Designing a minibinder against an acylphosphatase-like protein from Lucilia

A phenylalanine near the end of a helix, with a leucine beside it, marked this site on the acylphosphatase-like domain-containing protein from Lucilia. A second helix ran alongside, and lysines dotted the rim.

Target sequence: MSHQIFSRDFHIEANIPEGLFEAFMVAQAKLLNLKGNIEKTAQGFKGHLEGEKETMEKLQYIVEKAEQFLSKIKTMIFSELKEIKQYTVENFSVKK

Starting binder, a helical design of 94 residues: MSEAEKYERIFEYGLRKIREEGRMSYDLLEELFEMFRERGLPVKHAAEFVILLLVSQGDPEIIEEFREELERELEEEDPELREIVRKLVERLSQ

A model of the two together, with the target as the first chain:
Amino acid sequence: MSHQIFSRDFHIEANIPEGLFEAFMVAQAKLLNLKGNIEKTAQGFKGHLEGEKETMEKLQYIVEKAEQFLSKIKTMIFSELKEIKQYTVENFSVKK
Amino acid sequence: MSEAEKYERIFEYGLRKIREEGRMSYDLLEELFEMFRERGLPVKHAAEFVILLLVSQGDPEIIEEFREELERELEEEDPELREIVRKLVERLSQ
């Protein structure tokens, strides 16, 4: 019937061109049916994710694989998954 | 249209093409490069874009086969595309 929904935040210090990483994350969130946001910061990016556990973990894996080839991420922190009762957002968006 | 929105559309196109063809080809690389030019996106970031695209599609064999194809590509007359190819070979050979 219903699946468990989780939330998580991320903080990434990286030197990746503005617009590009956001688009990559939007594309991944659409493919994985994840909600949340991403925002550019002075040192990189931060954001929020909501979705099923397996797809949340898959997103983290994909970002880690991207770092393997790009070598432009200084730090990458994904918070622990926290179960939530319902989605708090309807889509995944780039926060201005 | 923002740069992020332009990148997103090209990402969706690239993923569909790789899925349809079962590989990342040099022809697709040329096509994506021209899309950057036509849409005013910074060509100097195209290598990073292609890397993110390759990671997104998920099949490591597609990445390895593409790297091998690039290494066989000896002459590219367009200097901007040639630099993109050089960067891709370097990054994908880690």

Every structure and binding outcome here was computed by a model rather than measured. Each round made changes to the current lead and was compared with it.

Round 1 put arginine in place of Val55 and phenylalanine in place of Leu92, and scored far below the starting design. In the binder's third helix, Val55 had nestled among target Ile62, Lys65, Ala66 and Phe69. Arginine lost Ile62 and brought positive charge near Lys65, a likely penalty. Position 92 still touched Phe69.

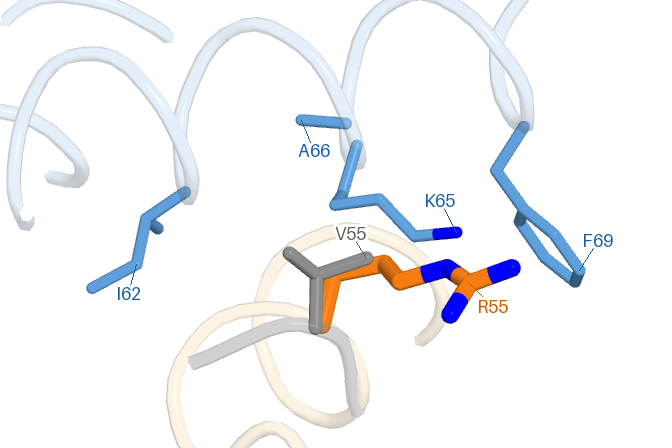
Arginine in place of Val55 near target Lys65 and Phe69, with the old side chain gray, the new one orange and target residues blue. Dashes in these pictures mark polar contacts in a single prediction; the text follows the consensus of the predictions, so the two can differ.

Round 2, with tyrosine in place of both His45 and Arg91, ranked about level with the current lead, which stayed. Position 45 kept target Pro17. Arg91 had hydrogen-bonded to the backbone of target Leu70 while lying near the like-charged Lys72. Tyrosine rested against Leu70 instead, perhaps an even trade.

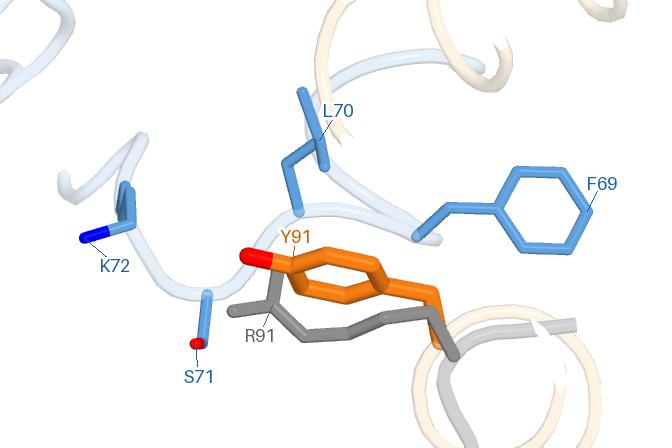
Tyrosine in place of Arg91, near target Leu70 and Lys72.

With phenylalanine in place of Tyr7 and glutamate in place of Arg91, round 3 ranked lower. In the first helix, Tyr7 had covered target Gly19, Leu20 and Ala23, whereas phenylalanine kept only Leu20. Glutamate hydrogen-bonded to target Ser71, but binder Phe11 and Val55 also lost packing, which may have outweighed that.

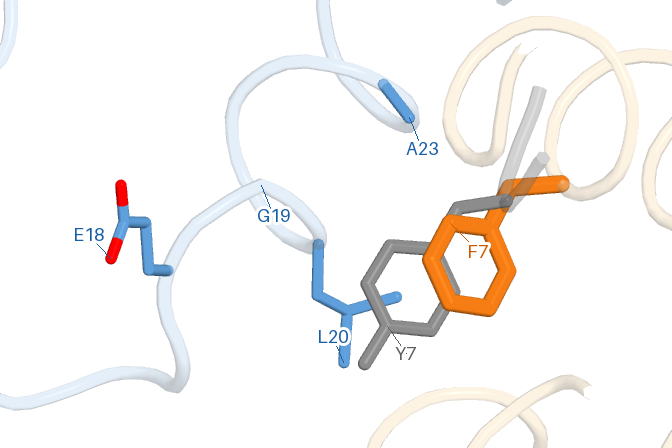
Phenylalanine in place of Tyr7, near target Gly19, Leu20 and Ala23.

Round 4 tried valine in place of Ala4 and methionine in place of His45. Predicted binding was essentially unchanged, and the current lead stood. Valine settled against target Gly19, Glu22 and Ala23, and methionine kept Pro17, but binder Phe11 slipped off Leu20 and Ala23.

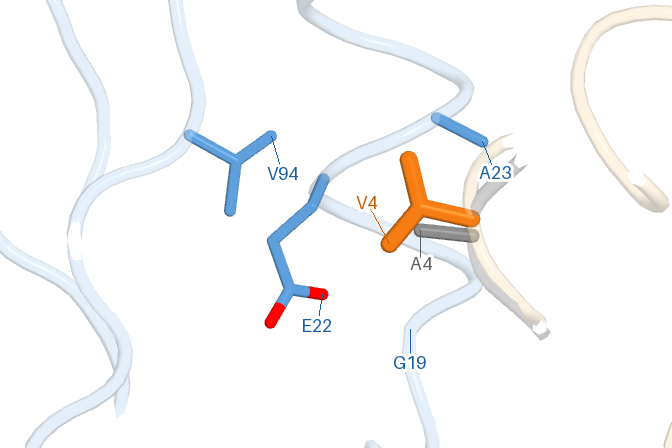
Valine in place of Ala4, near target Gly19, Glu22 and Ala23.

Round 5 brought asparagine in place of His45 and methionine in place of Glu48, and scored above the current lead. Glu48 had touched target Leu70 and formed a salt bridge with Lys72. Methionine gave up that bridge but reached Ile16, Pro17 and Leu20 while still touching Leu70 and Lys72. Asparagine simply kept Pro17, so a flexible nonpolar chain filling this greasy patch was the likelier cause, though it was never tested alone. Both changes were carried forward.

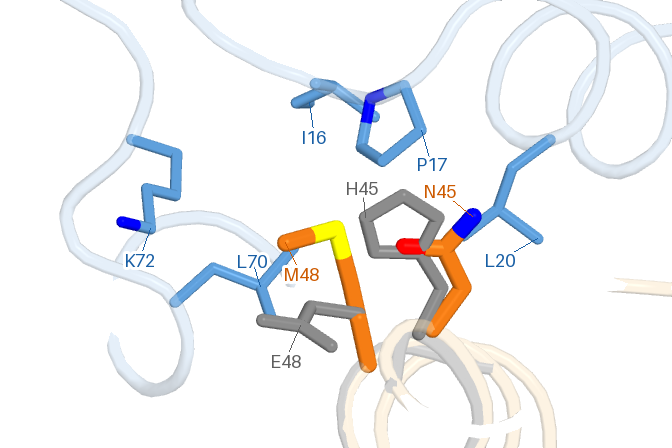
Methionine in place of Glu48 and asparagine in place of His45, near target Ile16, Pro17, Leu20, Leu70 and Lys72.

Proline in place of Val55 and lysine in place of Arg91 made predicted binding much weaker in round 6. Proline lost target Ile62 and probably strained the helix, since it cannot donate a backbone hydrogen bond. Lysine lost the bond to Leu70 and found no stable partner.

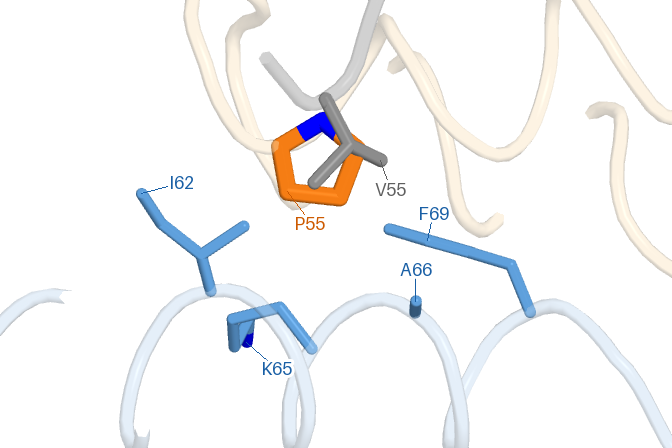
Proline in place of Val55, near target Ile62, Lys65, Ala66 and Phe69.

Round 7, with glutamate in place of Ala4 and valine in place of Phe49, ranked lower. Glutamate gained a salt bridge to target Lys96, and valine still touched Leu20. However, binder Leu52 lost Leu20 and Met48 lost Lys72, suggesting that the large ring had supported its neighbours.

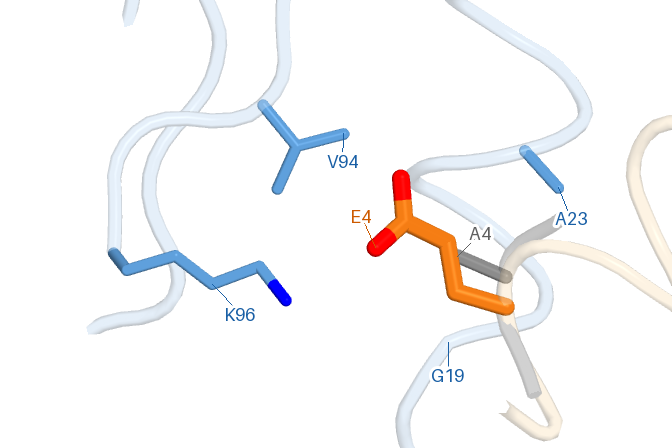
Glutamate in place of Ala4, near target Gly19, Val94 and Lys96.

Round 8 placed tyrosine in place of Glu8 and serine in place of Ile63, and scored far below the current lead. Tyrosine kept target Ala23 and Val26, added Ala27 and hydrogen-bonded to Lys30. Serine, in the fourth helix, lost target Phe69, as did binder Ile51, and Arg91 lost its backbone bond. Despite new contacts nearby, disturbed packing around Phe69 was a plausible cause.

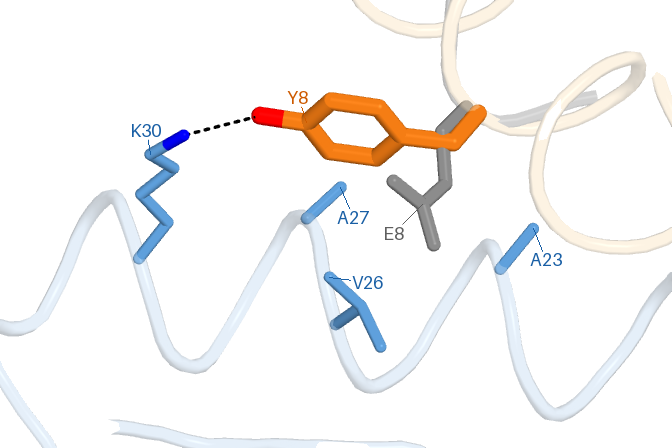
Tyrosine in place of Glu8, near target Ala23, Val26, Ala27 and Lys30.

In round 9, tryptophan in place of Phe49 and arginine in place of Gly58 ranked far lower. Phe49 had lain against target Leu20, while Gly58 sat in a loop with no lasting target contact. The model could not place this variant reliably, so contacts could not explain the drop.

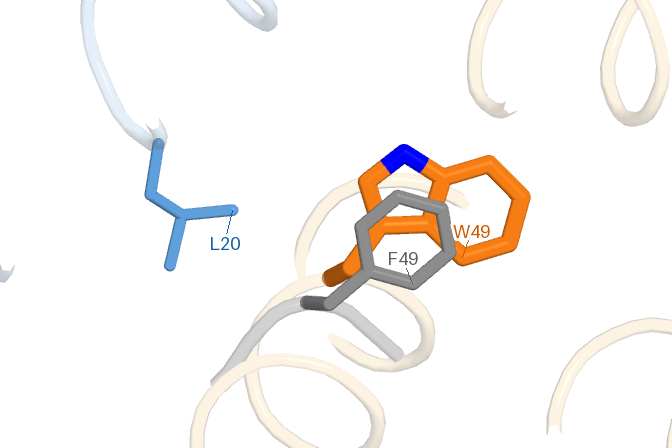
Tryptophan in place of Phe49, near target Leu20.

Round 10 used tyrosine in place of Ser56 and phenylalanine in place of Ile63, and was predicted to bind much more weakly. Tyrosine traded serine's hydrogen bond to target Gln28 for packing against Gln28, Leu31 and Ile62. Phenylalanine kept Phe69, but binder Ile51 lost both Phe69 and Leu70, as though the added bulk had wedged the surfaces apart.

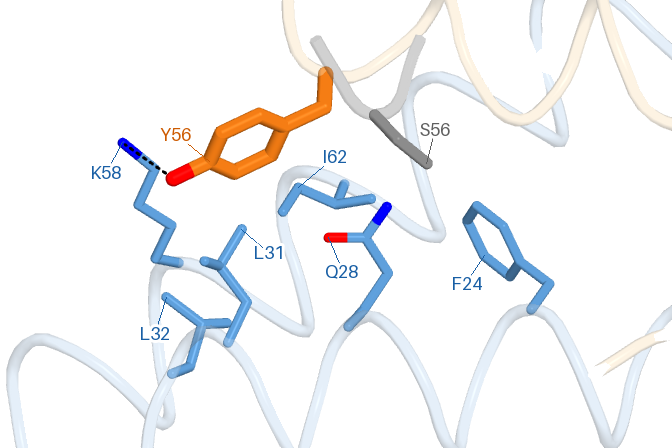
Tyrosine in place of Ser56, near target Gln28, Leu31 and Ile62.

Alanine in place of Glu12 and aspartate in place of Ile51 sent round 11 far below the current lead. No dependable binding arrangement emerged. Alanine could not keep the salt bridge to target Lys30, and aspartate put a charge where isoleucine had met Phe69 and Leu70. Either could have been costly.

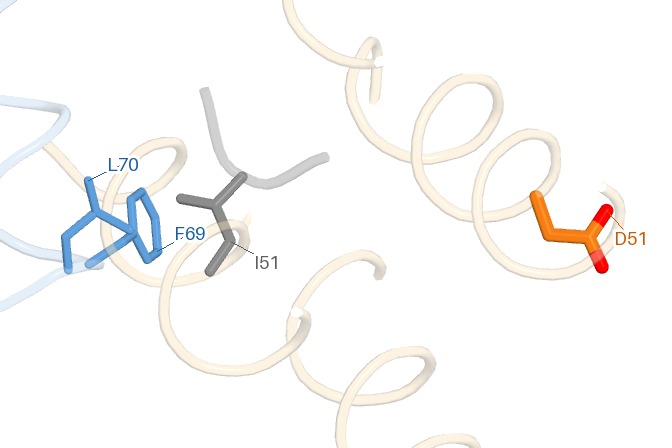
Aspartate in place of Ile51, overlaid on the earlier design's pose near target Phe69 and Leu70.

Round 12, with threonine in place of Glu3 and leucine in place of Glu8, ranked higher. Position 3 only grazed the target before and after. Glu8 had lain against target Ala23 and Val26, whereas leucine covered Val26 and Ala27, and binder Phe11 shifted from Leu20 and Ala23 to Ala27. Leucine probably suited this nonpolar helix face better than a carboxylate, although its effect was not isolated. The pair became part of the current lead.

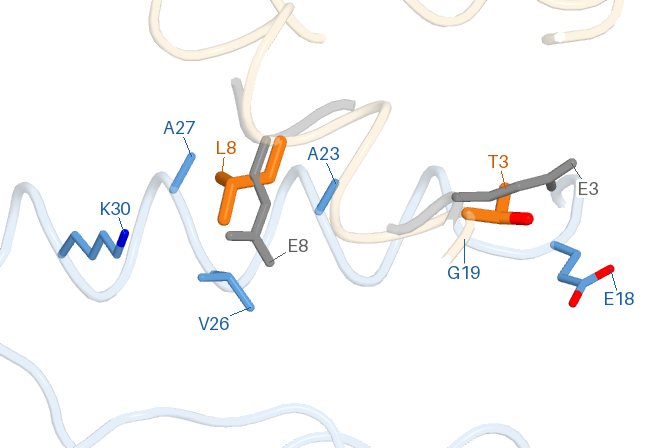
Leucine in place of Glu8 and threonine in place of Glu3, near target Glu18, Gly19, Val26 and Ala27.

Round 13 combined phenylalanine in place of Tyr7 with lysine in place of Arg91, and predicted binding was far weaker. Phenylalanine kept target Gly19 and Leu20, but lysine again failed to bond to the Leu70 backbone. The binder shifted, and its Phe11 left Ala27.

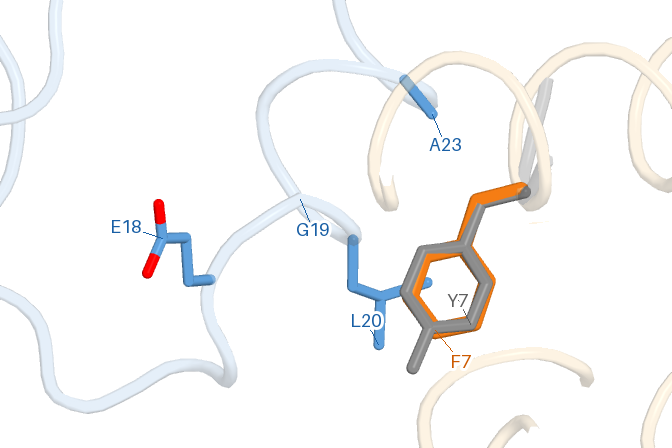
Phenylalanine in place of Tyr7, near target Gly19 and Leu20.

With glutamate in place of Ala4 and leucine in place of Phe11, round 14 scored far below the current lead. Glutamate extended from target Gly19 to Glu22, Ala23 and Val94, and leucine kept Phe24 and Ala27. The contacts offered no clear explanation.

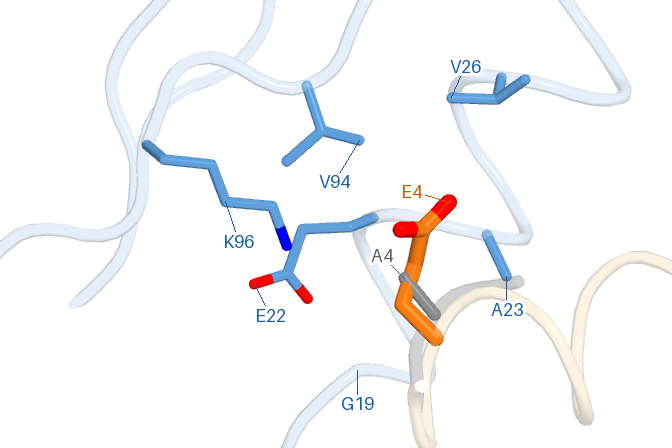
Glutamate in place of Ala4, near target Gly19, Glu22, Ala23 and Val94.

Round 15 tried valine in place of Ile51 and alanine in place of Ile63, and ranked much lower. Both still touched target Phe69, and valine kept Leu70, while binder Val55 lost Ile62. The shorter side chains presumably enclosed the ring less snugly.

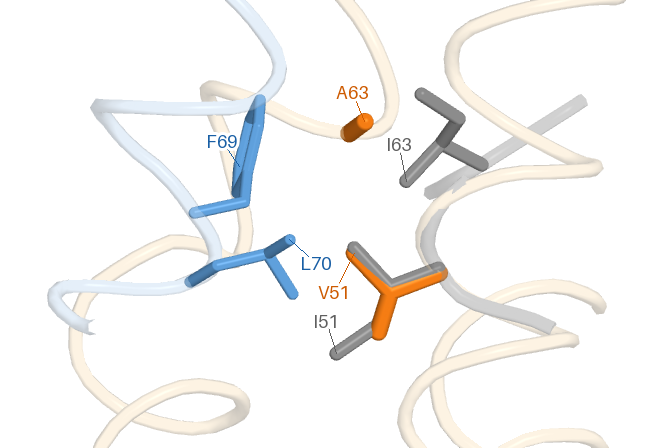
Valine in place of Ile51 and alanine in place of Ile63, near target Phe69 and Leu70.

Round 16, with isoleucine in place of Phe49 and threonine in place of Arg91, was predicted to bind far more weakly. Isoleucine kept target Leu20, but, as in round 7, binder Leu52 lost Leu20 and Met48 lost Lys72. Threonine touched Phe69 instead of bonding to Leu70, and binder Ser56 lost its bond to Gln28.

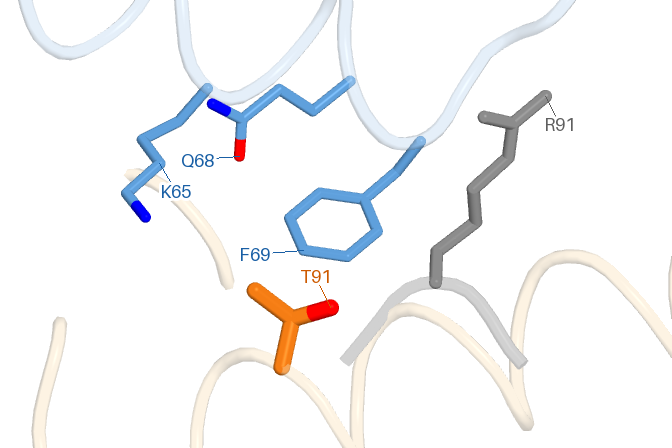
Threonine in place of Arg91, with the old binder overlaid on the new pose near target Lys65, Gln68 and Phe69.

The best design came from round 12. It carried Thr3, Leu8, Asn45 and Met48, ranked higher than the start and had a confidently predicted interface.

Final sequence: MSTAEKYLRIFEYGLRKIREEGRMSYDLLEELFEMFRERGLPVKNAAMFVILLLVSQGDPEIIEEFREELERELEEEDPELREIVRKLVERLSQ

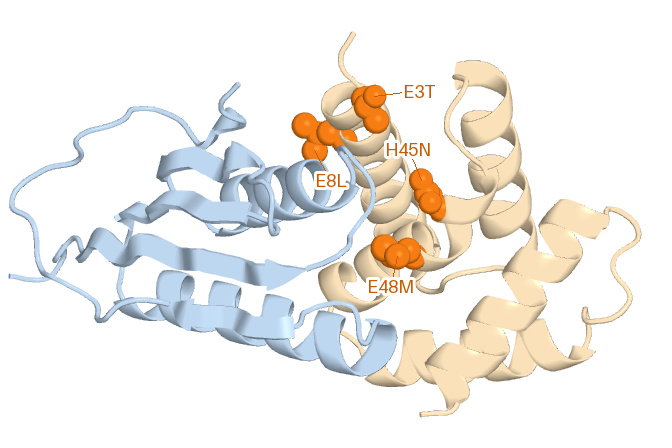
The final complex, with the target pale blue, the binder pale orange and the changed side chains as orange spheres.

The predictions favored a closely fitted nonpolar surface, though paired changes left individual contributions uncertain. Around target Phe69 and Leu70, they favored medium-sized aliphatic side chains at binder Ile51, Val55, Ile63 and Leu92. Target Leu20 and its surroundings suited flexible Met48, aromatic Phe49 and Leu52, and the rest of that target helix suited Tyr7, Leu8 and Phe11. At the rim, the best design kept binder Glu12 paired with Lys30, Ser56 bonded to Gln28 and Arg91 bonded to the Leu70 backbone. Binder position 45 accepted varied side chains, and tyrosine was the only replacement at 91 seen without a drop. The predictions argued against charge or proline in the nonpolar centre, shrinking or enlarging the side chains around target Phe69, replacing binder Phe49, and gaining edge contacts at the expense of central packing.